The starting design is an antibody Fv set against a largely helical face of a DUF7718 domain-containing protein from Bacteroidota.

Target: MNEKEFFIYLGNRYSDKIRFHFKKEKGKILDLLVQYESIINEKWVAIVRYDCAHGFFHRDILHPKGDKEKKVIDVPDLKYGFKFAKQDMEDRWEWYKEQYLIKMTNDK

Starting design: VH: EVKLQESGGGLVQPGGSLKLSCATSGFDFDEYSMYWVRQTPEKRLEWVAYIDALIIETYYPDTVKGRFTISRDNAKNTLYLQMSRLKSEDTAMYYCARAKFTKEYSYWGQGTTVTVSS VL: DIVLTQSPSSLSASLGDTITITCHASQNVAKFLSWYQQKPGNIPKLLIYKASNLHTGVPSRFSGSGSGTGFTLTISSLQPEDIATYYCQQLYFDKLTFGGGTKLEIK

Computed backbone of the complex, before any changes:
């Protein structure tokens, strides 16, 4: 089983990134993680995560208190899952970050 | 040059059907989410359908859900709207629009007119 | 769904005036609100995106402000070509909504 991980930075400040993590065996993708992370209070924080735990590709919108919003994403395979998640995060990361920050403020 | 051109509008009776098309050129169509937006005779702007670049998600407002179906053919750079069970309230100019969520939404077609009348 | 309430619905002003148009969102949309201008007989054209960013080619007399639920479009030094209907628009995930429009006339 091969595992690979890499990052793509978002914006121009190196404070926002997409993490990609793959598990492969015999040329097949067995597991996929695509995660948007941002520096908040001097720490990298996960804000949105796509993964295929329990056999379903899904998106988790992560909240400061540790709860989350889960949505099943019906993809034909994990190659499509990768492209969908990457496109979503490249397009929406500022919105995801702002919603996270709003929930931090409201919880104080 | 980004181009969007709608077609397929016309006069139809209540309960009828139409299929709209939007031919696109000048950009990588399969990288963009697409919208149908309509403008009523009262000049109100209303979203009526959304489809993502990879044909994984579609969304509709409650006013058209179950009656309208958005689709796309990425090989032909063409967006479609199948409209069924048309009502007089669906009378409008229909536009297709290219969008990215955190970027500009400045590319609209010229529109095609749908008139639902007895 | 998110409702955008725009006011006023119509406005009459003189050349050289400064006017403001407001847009209220029923839910927090952060900074993700846009303003469009539709001149008579034309399609809507983007003026401002992400609350305050001028689209390419838009004169600096247009400005936008706001975040969360309250947003303002300001037009200073009104010109004759500013006769139009102005719309606010937001995008919450994949759902587009528009304000009801503000018709601007120059008296």
């Amino acid at each position: 089983m091969n595992e690979k991980e890499f990052f793509i930075y978002l914006g121009n400040r190196y404070s926002d990134k997409i993490r990609f993590h793959f598990k492969k065996e015999k040329g097949k993708i067995l597991d996929l993680l695509v995660q948007y992370e941002s520096i908040i209070n001097e720490k990298w924080v996960a804000i949105v995560r796509y993964d295929c735990a329990h056999g379903f590709f899904h998106r988790d919108i992560l909240h400061p208190k540790g709860d989350k919003e889960k949505k099943v994403i019906d993809v034909p395979d994990l190659k499509y899952g990768f492209k969908f998640a990457k496109q979503d995060m490249e397009d929406r990361w500022e919105w995801y970050k702002e919603q996270y920050l709003i929930k931090m403020t409201n919880d104080k | 040059e980004v181009k969007l051109q709608e077609s397929g509008g016309g006069l139809v009776q209540p309960g009828g059907s139409l299929k709209l098309s939007c031919a696109t050129s000048g950009f990588d169509f399969d990288e963009y989410s697409m919208y149908w937006v309509r403008q009523t005779p009262e000049k109100r702007l209303e979203w009526v359908a959304y489809i993502d670049a990879l044909i994984i998600e579609t969304y509709y407002p409650d006013t058209v859900k179950g009656r309208f179906t958005i689709s796309r053919d990425n090989a032909k750079n063409t967006l479609y709207l199948q409209m069924s069970r048309l009502k007089s309230e669906d009378t409008a100019m229909y536009y297709c629009a290219r969008a990215k969520f955190t970027k500009e939404y400045s590319y609209w077609g010229q529109g095609t007119t749908v008139t639902v009348s007895s | 769904d998110i409702v955008l309430t725009q006011s006023p619905s119509s406005l009459s002003a003189s050349l050289g005036d400064t006017i403001t148009i407001t847009c209220h969102a029923s839910q927090n949309v952060a900074k993700f609100l846009s303003w469009y201008q539709q001149k008579p007989g034309n399609i809507p054209k983007l003026l401002i995106y992400k609350a305050s960013n001028l689209h390419t080619g838009v004169p600096s007399r247009f400005s936008g402000s706001g975040s969360g639920t309250g947003f303002t479009l300001t037009i200073s030094s009104l010109q004759p070509e500013d006769i139009a209907t102005y719309y606010c628009q937001q995008l919450y995930f994949d759902k587009l909504t528009f304000g009801g429009g503000t018709k601007l006339e120059i008296k």

All structures and binding effects here come from computation, not measurement. Antibody residues are marked HC (heavy chain) or LC (light chain) and numbered sequentially along each chain.

HC CDR2 gathers around target Phe84, while HC CDR3 makes backbone hydrogen bonds to target Asp91. LC Phe32 and Tyr92 lie against target Trp95. Salt bridges join HC Glu57 to target Lys71, LC Lys31 and Lys50 to target Glu94, and LC Asp94 to target Arg92.

## Round 1: LC F93L

The bottom line on LC F93L is improved predicted binding, and it is carried forward. In this CDR3 position, phenylalanine touches target Ile61, Arg92 and Tyr96, whereas leucine settles against Trp95. The smaller, still hydrophobic side chain may fit better beside that ring. HC Tyr59 also gains packing against target Lys71.

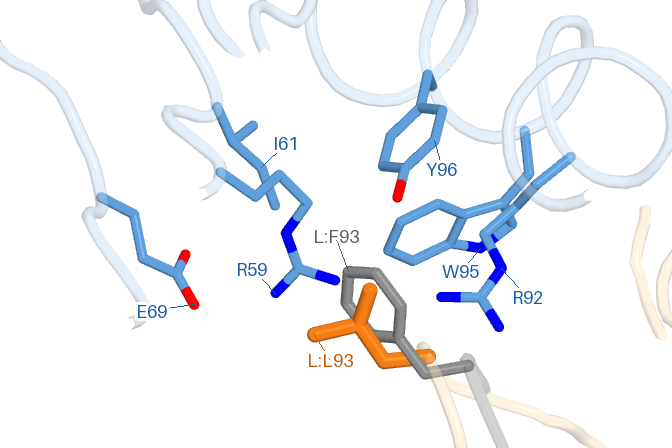
LC F93L, with the old side chain gray, the new one orange and target residues, including Ile61, Arg92, Trp95 and Tyr96, blue. Each close-up shows one of several predicted models, with close polar atoms joined by dashes; the description keeps to bonds found in a majority of the models.

## Round 2: HC D52H+L54F+Y59S, LC D94P

With HC D52H+L54F+Y59S and LC D94P, predicted affinity decreases sharply. The original HC residues touch target Phe84, Lys83 and Lys71, and proline cannot reproduce the salt bridge to target Arg92. The variant cannot be placed reliably, and no single mutation can be blamed.

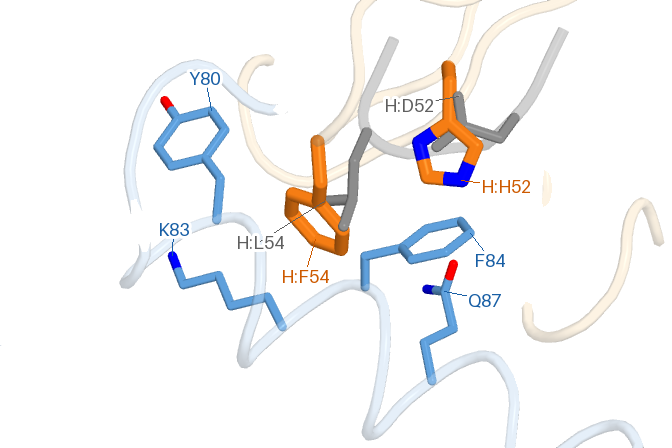
HC D52H+L54F near target Tyr80, Lys83, Phe84 and Gln87.

## Round 3: LC F32L

For binding, LC F32L is predicted to be very detrimental. The CDR1 phenylalanine spans target Glu94, Trp95 and Glu98. Leucine plausibly lacks the broad, flat surface needed here, though there is no dependable model of its contacts.

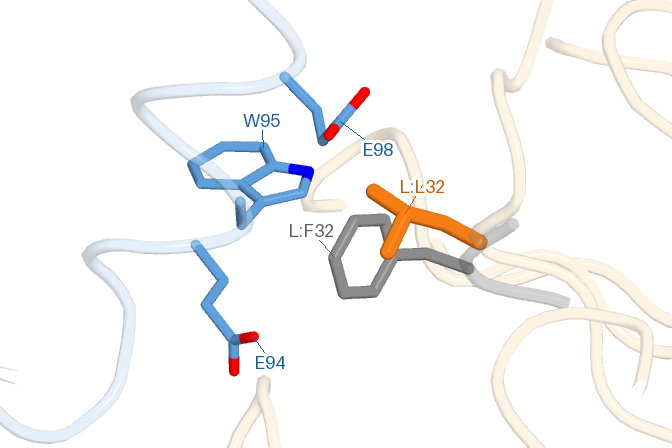
LC F32L beside target Glu94, Trp95 and Glu98.

## Round 4: HC D52I

Versus the best design so far, HC D52I is expected to bind far more weakly. HC Asp52 rests against target Phe84, so a hydrophobic replacement looks reasonable, yet the complex becomes uncertain. Aspartate may help shape CDR2.

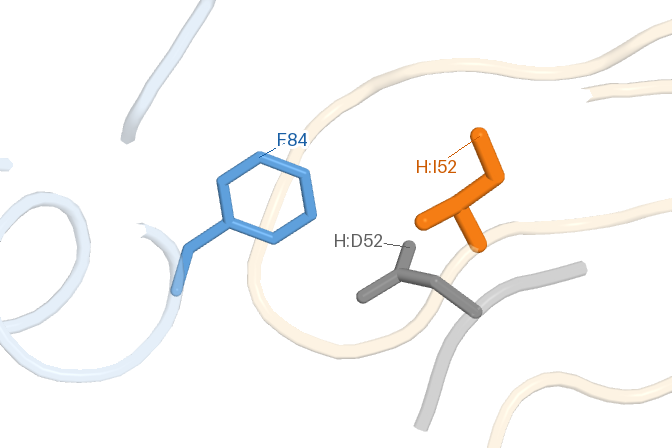
HC D52I beside target Phe84.

## Round 5: HC E31S

The bottom line on HC E31S is much poorer predicted binding, with no reliable placement. The CDR1 glutamate has a backbone hydrogen bond to target Gln87. Serine could in principle keep that bond, so this contact does not explain the loss.

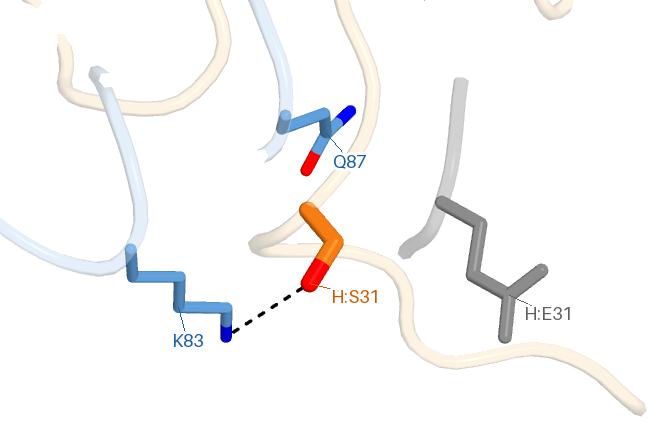
HC E31S near target Lys83 and Gln87.

## Round 6: HC K100R

The HC K100R variant's computed affinity decreases greatly. The CDR3 lysine only grazes target Asp91. Arginine keeps the charge, so its bulkier tip may be the problem, but the model is too uncertain to tell.

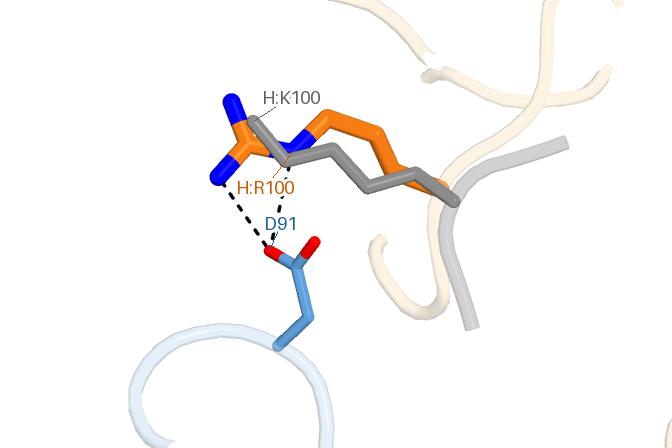
HC K100R near target Asp91.

## Round 7: HC F101E

For modelled binding, HC F101E is strongly detrimental. The CDR3 phenylalanine lies against target Asp91, Arg92 and Trp95, with a backbone hydrogen bond to Asp91. The new contacts are unclear, but glutamate removes the ring and may repel that aspartate.

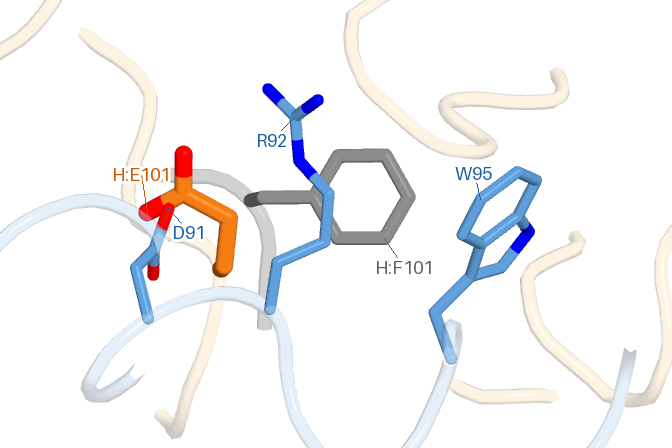
HC F101E laid onto the earlier design's pose, with target Asp91, Arg92 and Trp95.

## Round 8: HC F101H

Versus the best design so far, HC F101H is predicted to be the stronger binder, and it is kept. Histidine preserves phenylalanine's contacts, although HC Tyr59 loses its packing on target Lys71. Read alongside glutamate, this suggests that a polar ring suits these charged surroundings while an acid does not.

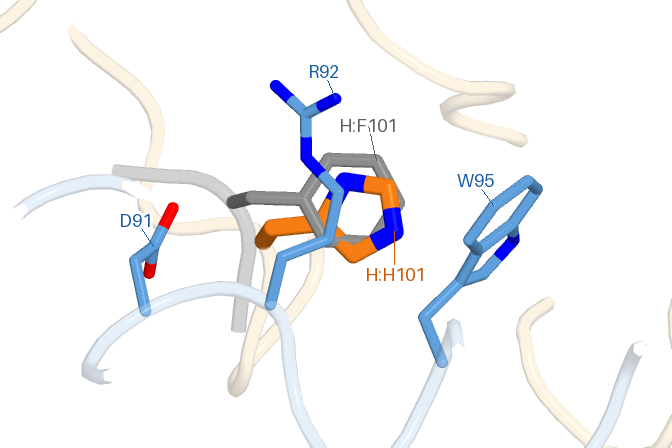
HC F101H beside target Asp91, Arg92 and Trp95.

## Round 9: HC D52S

The bottom line on HC D52S is far poorer computed binding. Serine only brushes target Phe84, where aspartate packs, and HC Ile56 loses contact with target Val75. Being small and polar is apparently not enough to hold this loop in place.

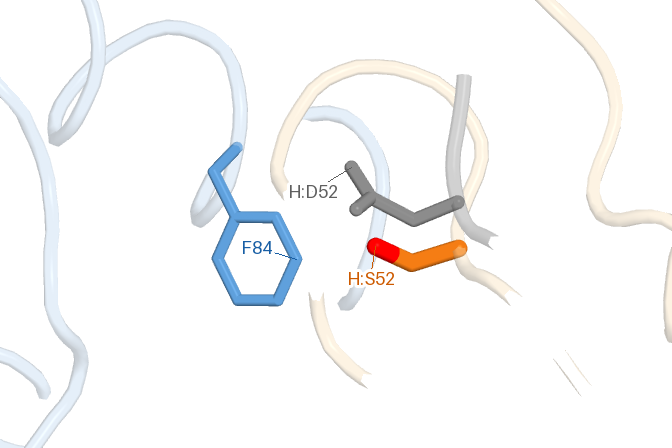
HC D52S beside target Phe84.

## Round 10: HC I56Y+E104D, LC L93P+D94N

With HC I56Y+E104D and LC L93P+D94N, predicted affinity falls steeply. HC Tyr56 loses isoleucine's hold on target Val75 and Phe84, though HC Ile55 now reaches Phe84. LC Pro93 gives up target Trp95 and scarcely meets Arg92, and neutral LC Asn94 loses the salt bridge. HC position 104 has no stable contact either way. Any of these changes could contribute.

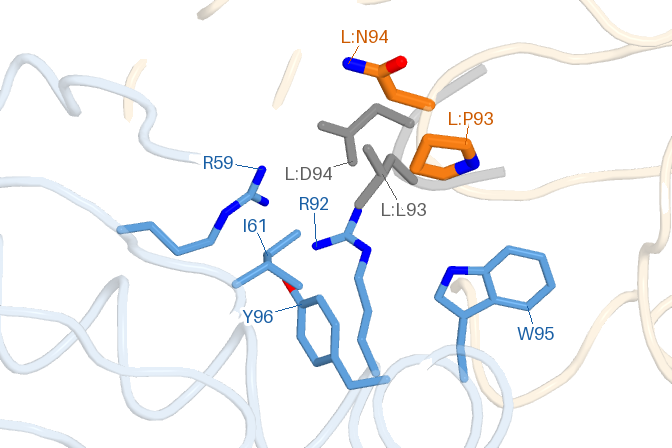
LC L93P+D94N near target Arg92, Trp95 and Tyr96.

## Round 11: HC L54R

For binding, HC L54R is predicted to be detrimental. Leucine sits against target Lys83 and Phe84, while arginine instead meets Tyr80 and hydrogen-bonds to Gln87. The new contacts apparently do not repay the lost hydrophobic packing.

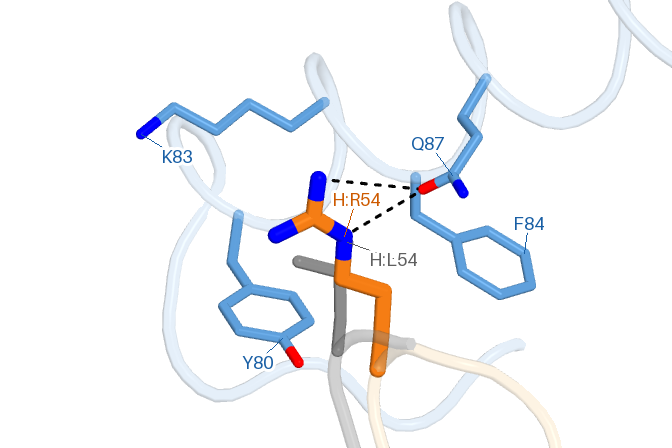
HC L54R among target Tyr80, Lys83, Phe84 and Gln87.

## Round 12: HC L54F+I56L, LC A30Y+D94V

Versus the best design so far, HC L54F+I56L with LC A30Y+D94V is expected to be a much weaker binder. The mutations reshape side chains on target Phe84, enlarge one beside Glu98 and remove the charge paired with Arg92. With no trustworthy complex, the cause stays open.

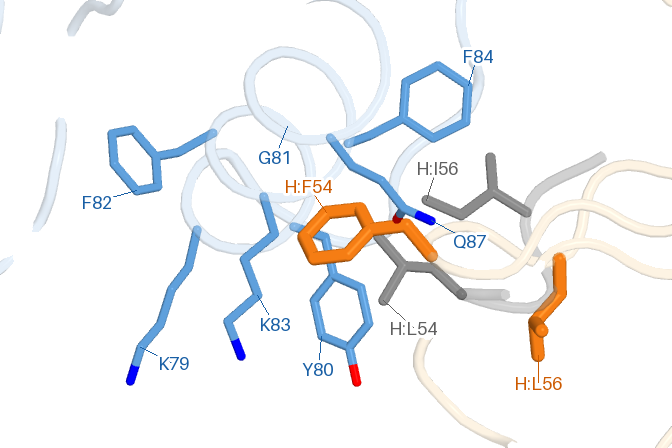
HC L54F+I56L laid onto the earlier design's pose, near target Tyr80, Lys83, Phe84 and Gln87.

## Round 13: HC D28T+A53R, LC V29I+K31Y

The bottom line on HC D28T+A53R with LC V29I+K31Y is improved predicted binding, and all four are kept. HC Ala53 hardly reaches target Gln87, but arginine lies along it and forms a salt bridge with Asp91. LC Tyr31 trades lysine's by now faint contact with target Glu94 for packing on Glu98. HC position 28 and LC position 29 make no lasting contact before or after. The new contacts are plausible causes, but neither is tested alone.

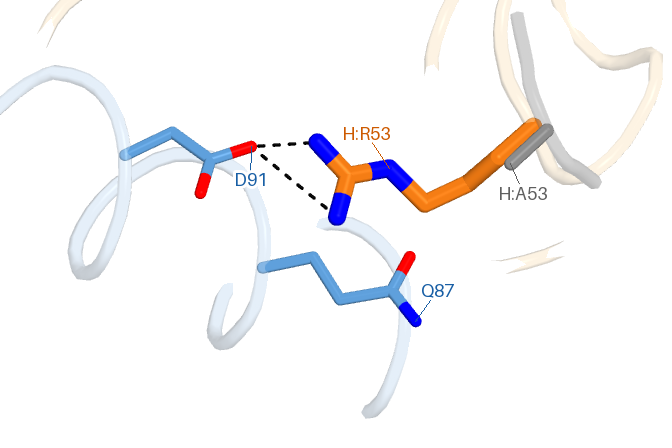
HC A53R beside target Gln87 and Asp91.

## Round 14: HC D52S

In this new background, the HC D52S variant's predicted affinity again decreases sharply. Aspartate still packs against target Phe84, while the serine variant has no reliable placement. The recent gains do not seem to make aspartate dispensable.

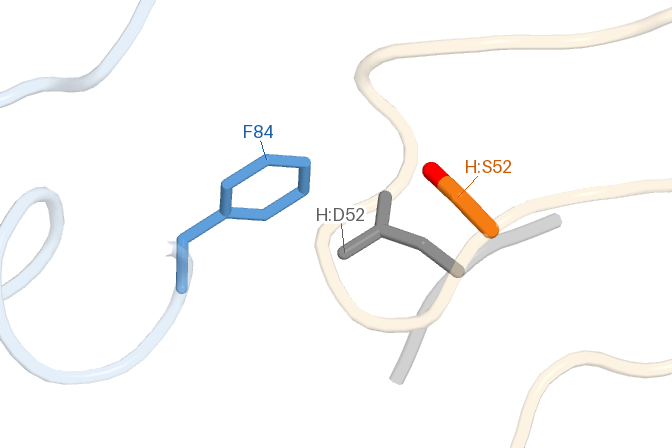
HC D52S next to target Phe84.

## Round 15: HC Y105L

For modelled binding, HC Y105L is beneficial, and it is kept. Neither side chain at this CDR3 position steadily touches the target, so the effect is probably indirect. HC Arg53 gains a hydrogen bond to target Gln87, and HC Leu54 packs there too. On the other hand, HC His101 loses contact with target Arg92, and HC Lys103 brings a like charge near that arginine.

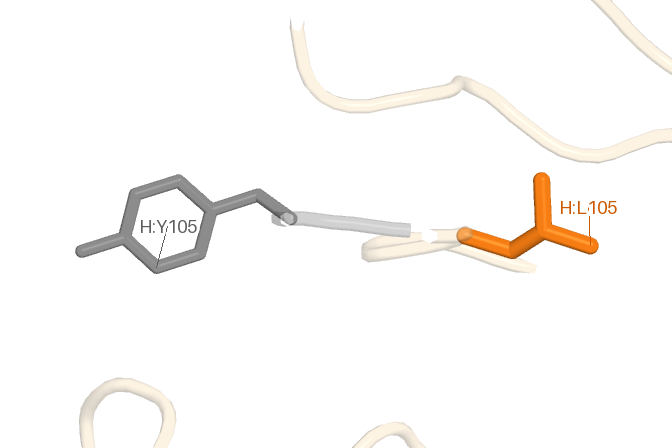
HC Y105L with the old binder laid onto the new pose and no target residue close enough to draw.

## The resulting design

The best design overall carries HC D28T+A53R+F101H+Y105L and LC V29I+K31Y+F93L. It is predicted to bind far better than the start, with a confidently modelled interface.

Final design: VH: EVKLQESGGGLVQPGGSLKLSCATSGFTFDEYSMYWVRQTPEKRLEWVAYIDRLIIETYYPDTVKGRFTISRDNAKNTLYLQMSRLKSEDTAMYYCARAKHTKELSYWGQGTTVTVSS VL: DIVLTQSPSSLSASLGDTITITCHASQNIAYFLSWYQQKPGNIPKLLIYKASNLHTGVPSRFSGSGSGTGFTLTISSLQPEDIATYYCQQLYLDKLTFGGGTKLEIK

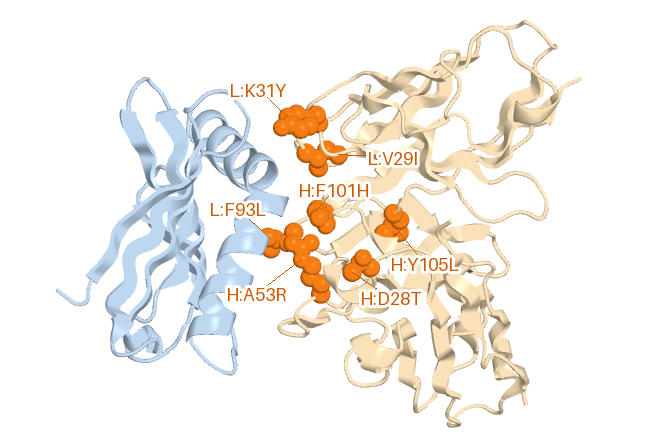
The final complex, with the target pale blue, the binder pale orange and the mutated side chains as orange spheres.

The predictions favor aliphatic HC Leu54 and Ile56 around target Phe84, and aromatic LC Phe32 with the smaller LC Leu93 around target Trp95. Near target Asp91 they favor a polar ring, HC His101, and possibly the long, positive HC Arg53, which arrives with other mutations. LC Lys50 and Asp94 retain salt bridges to target Glu94 and Arg92. Every variant replacing LC Asp94 fares much worse, though none changes it alone.

The predictions also favor keeping HC Glu31, Asp52 and Lys100, even though they are not among the final contacts. They argue against an acid at HC 101, arginine at HC 54 or 100, and leucine in place of the ring at LC 32.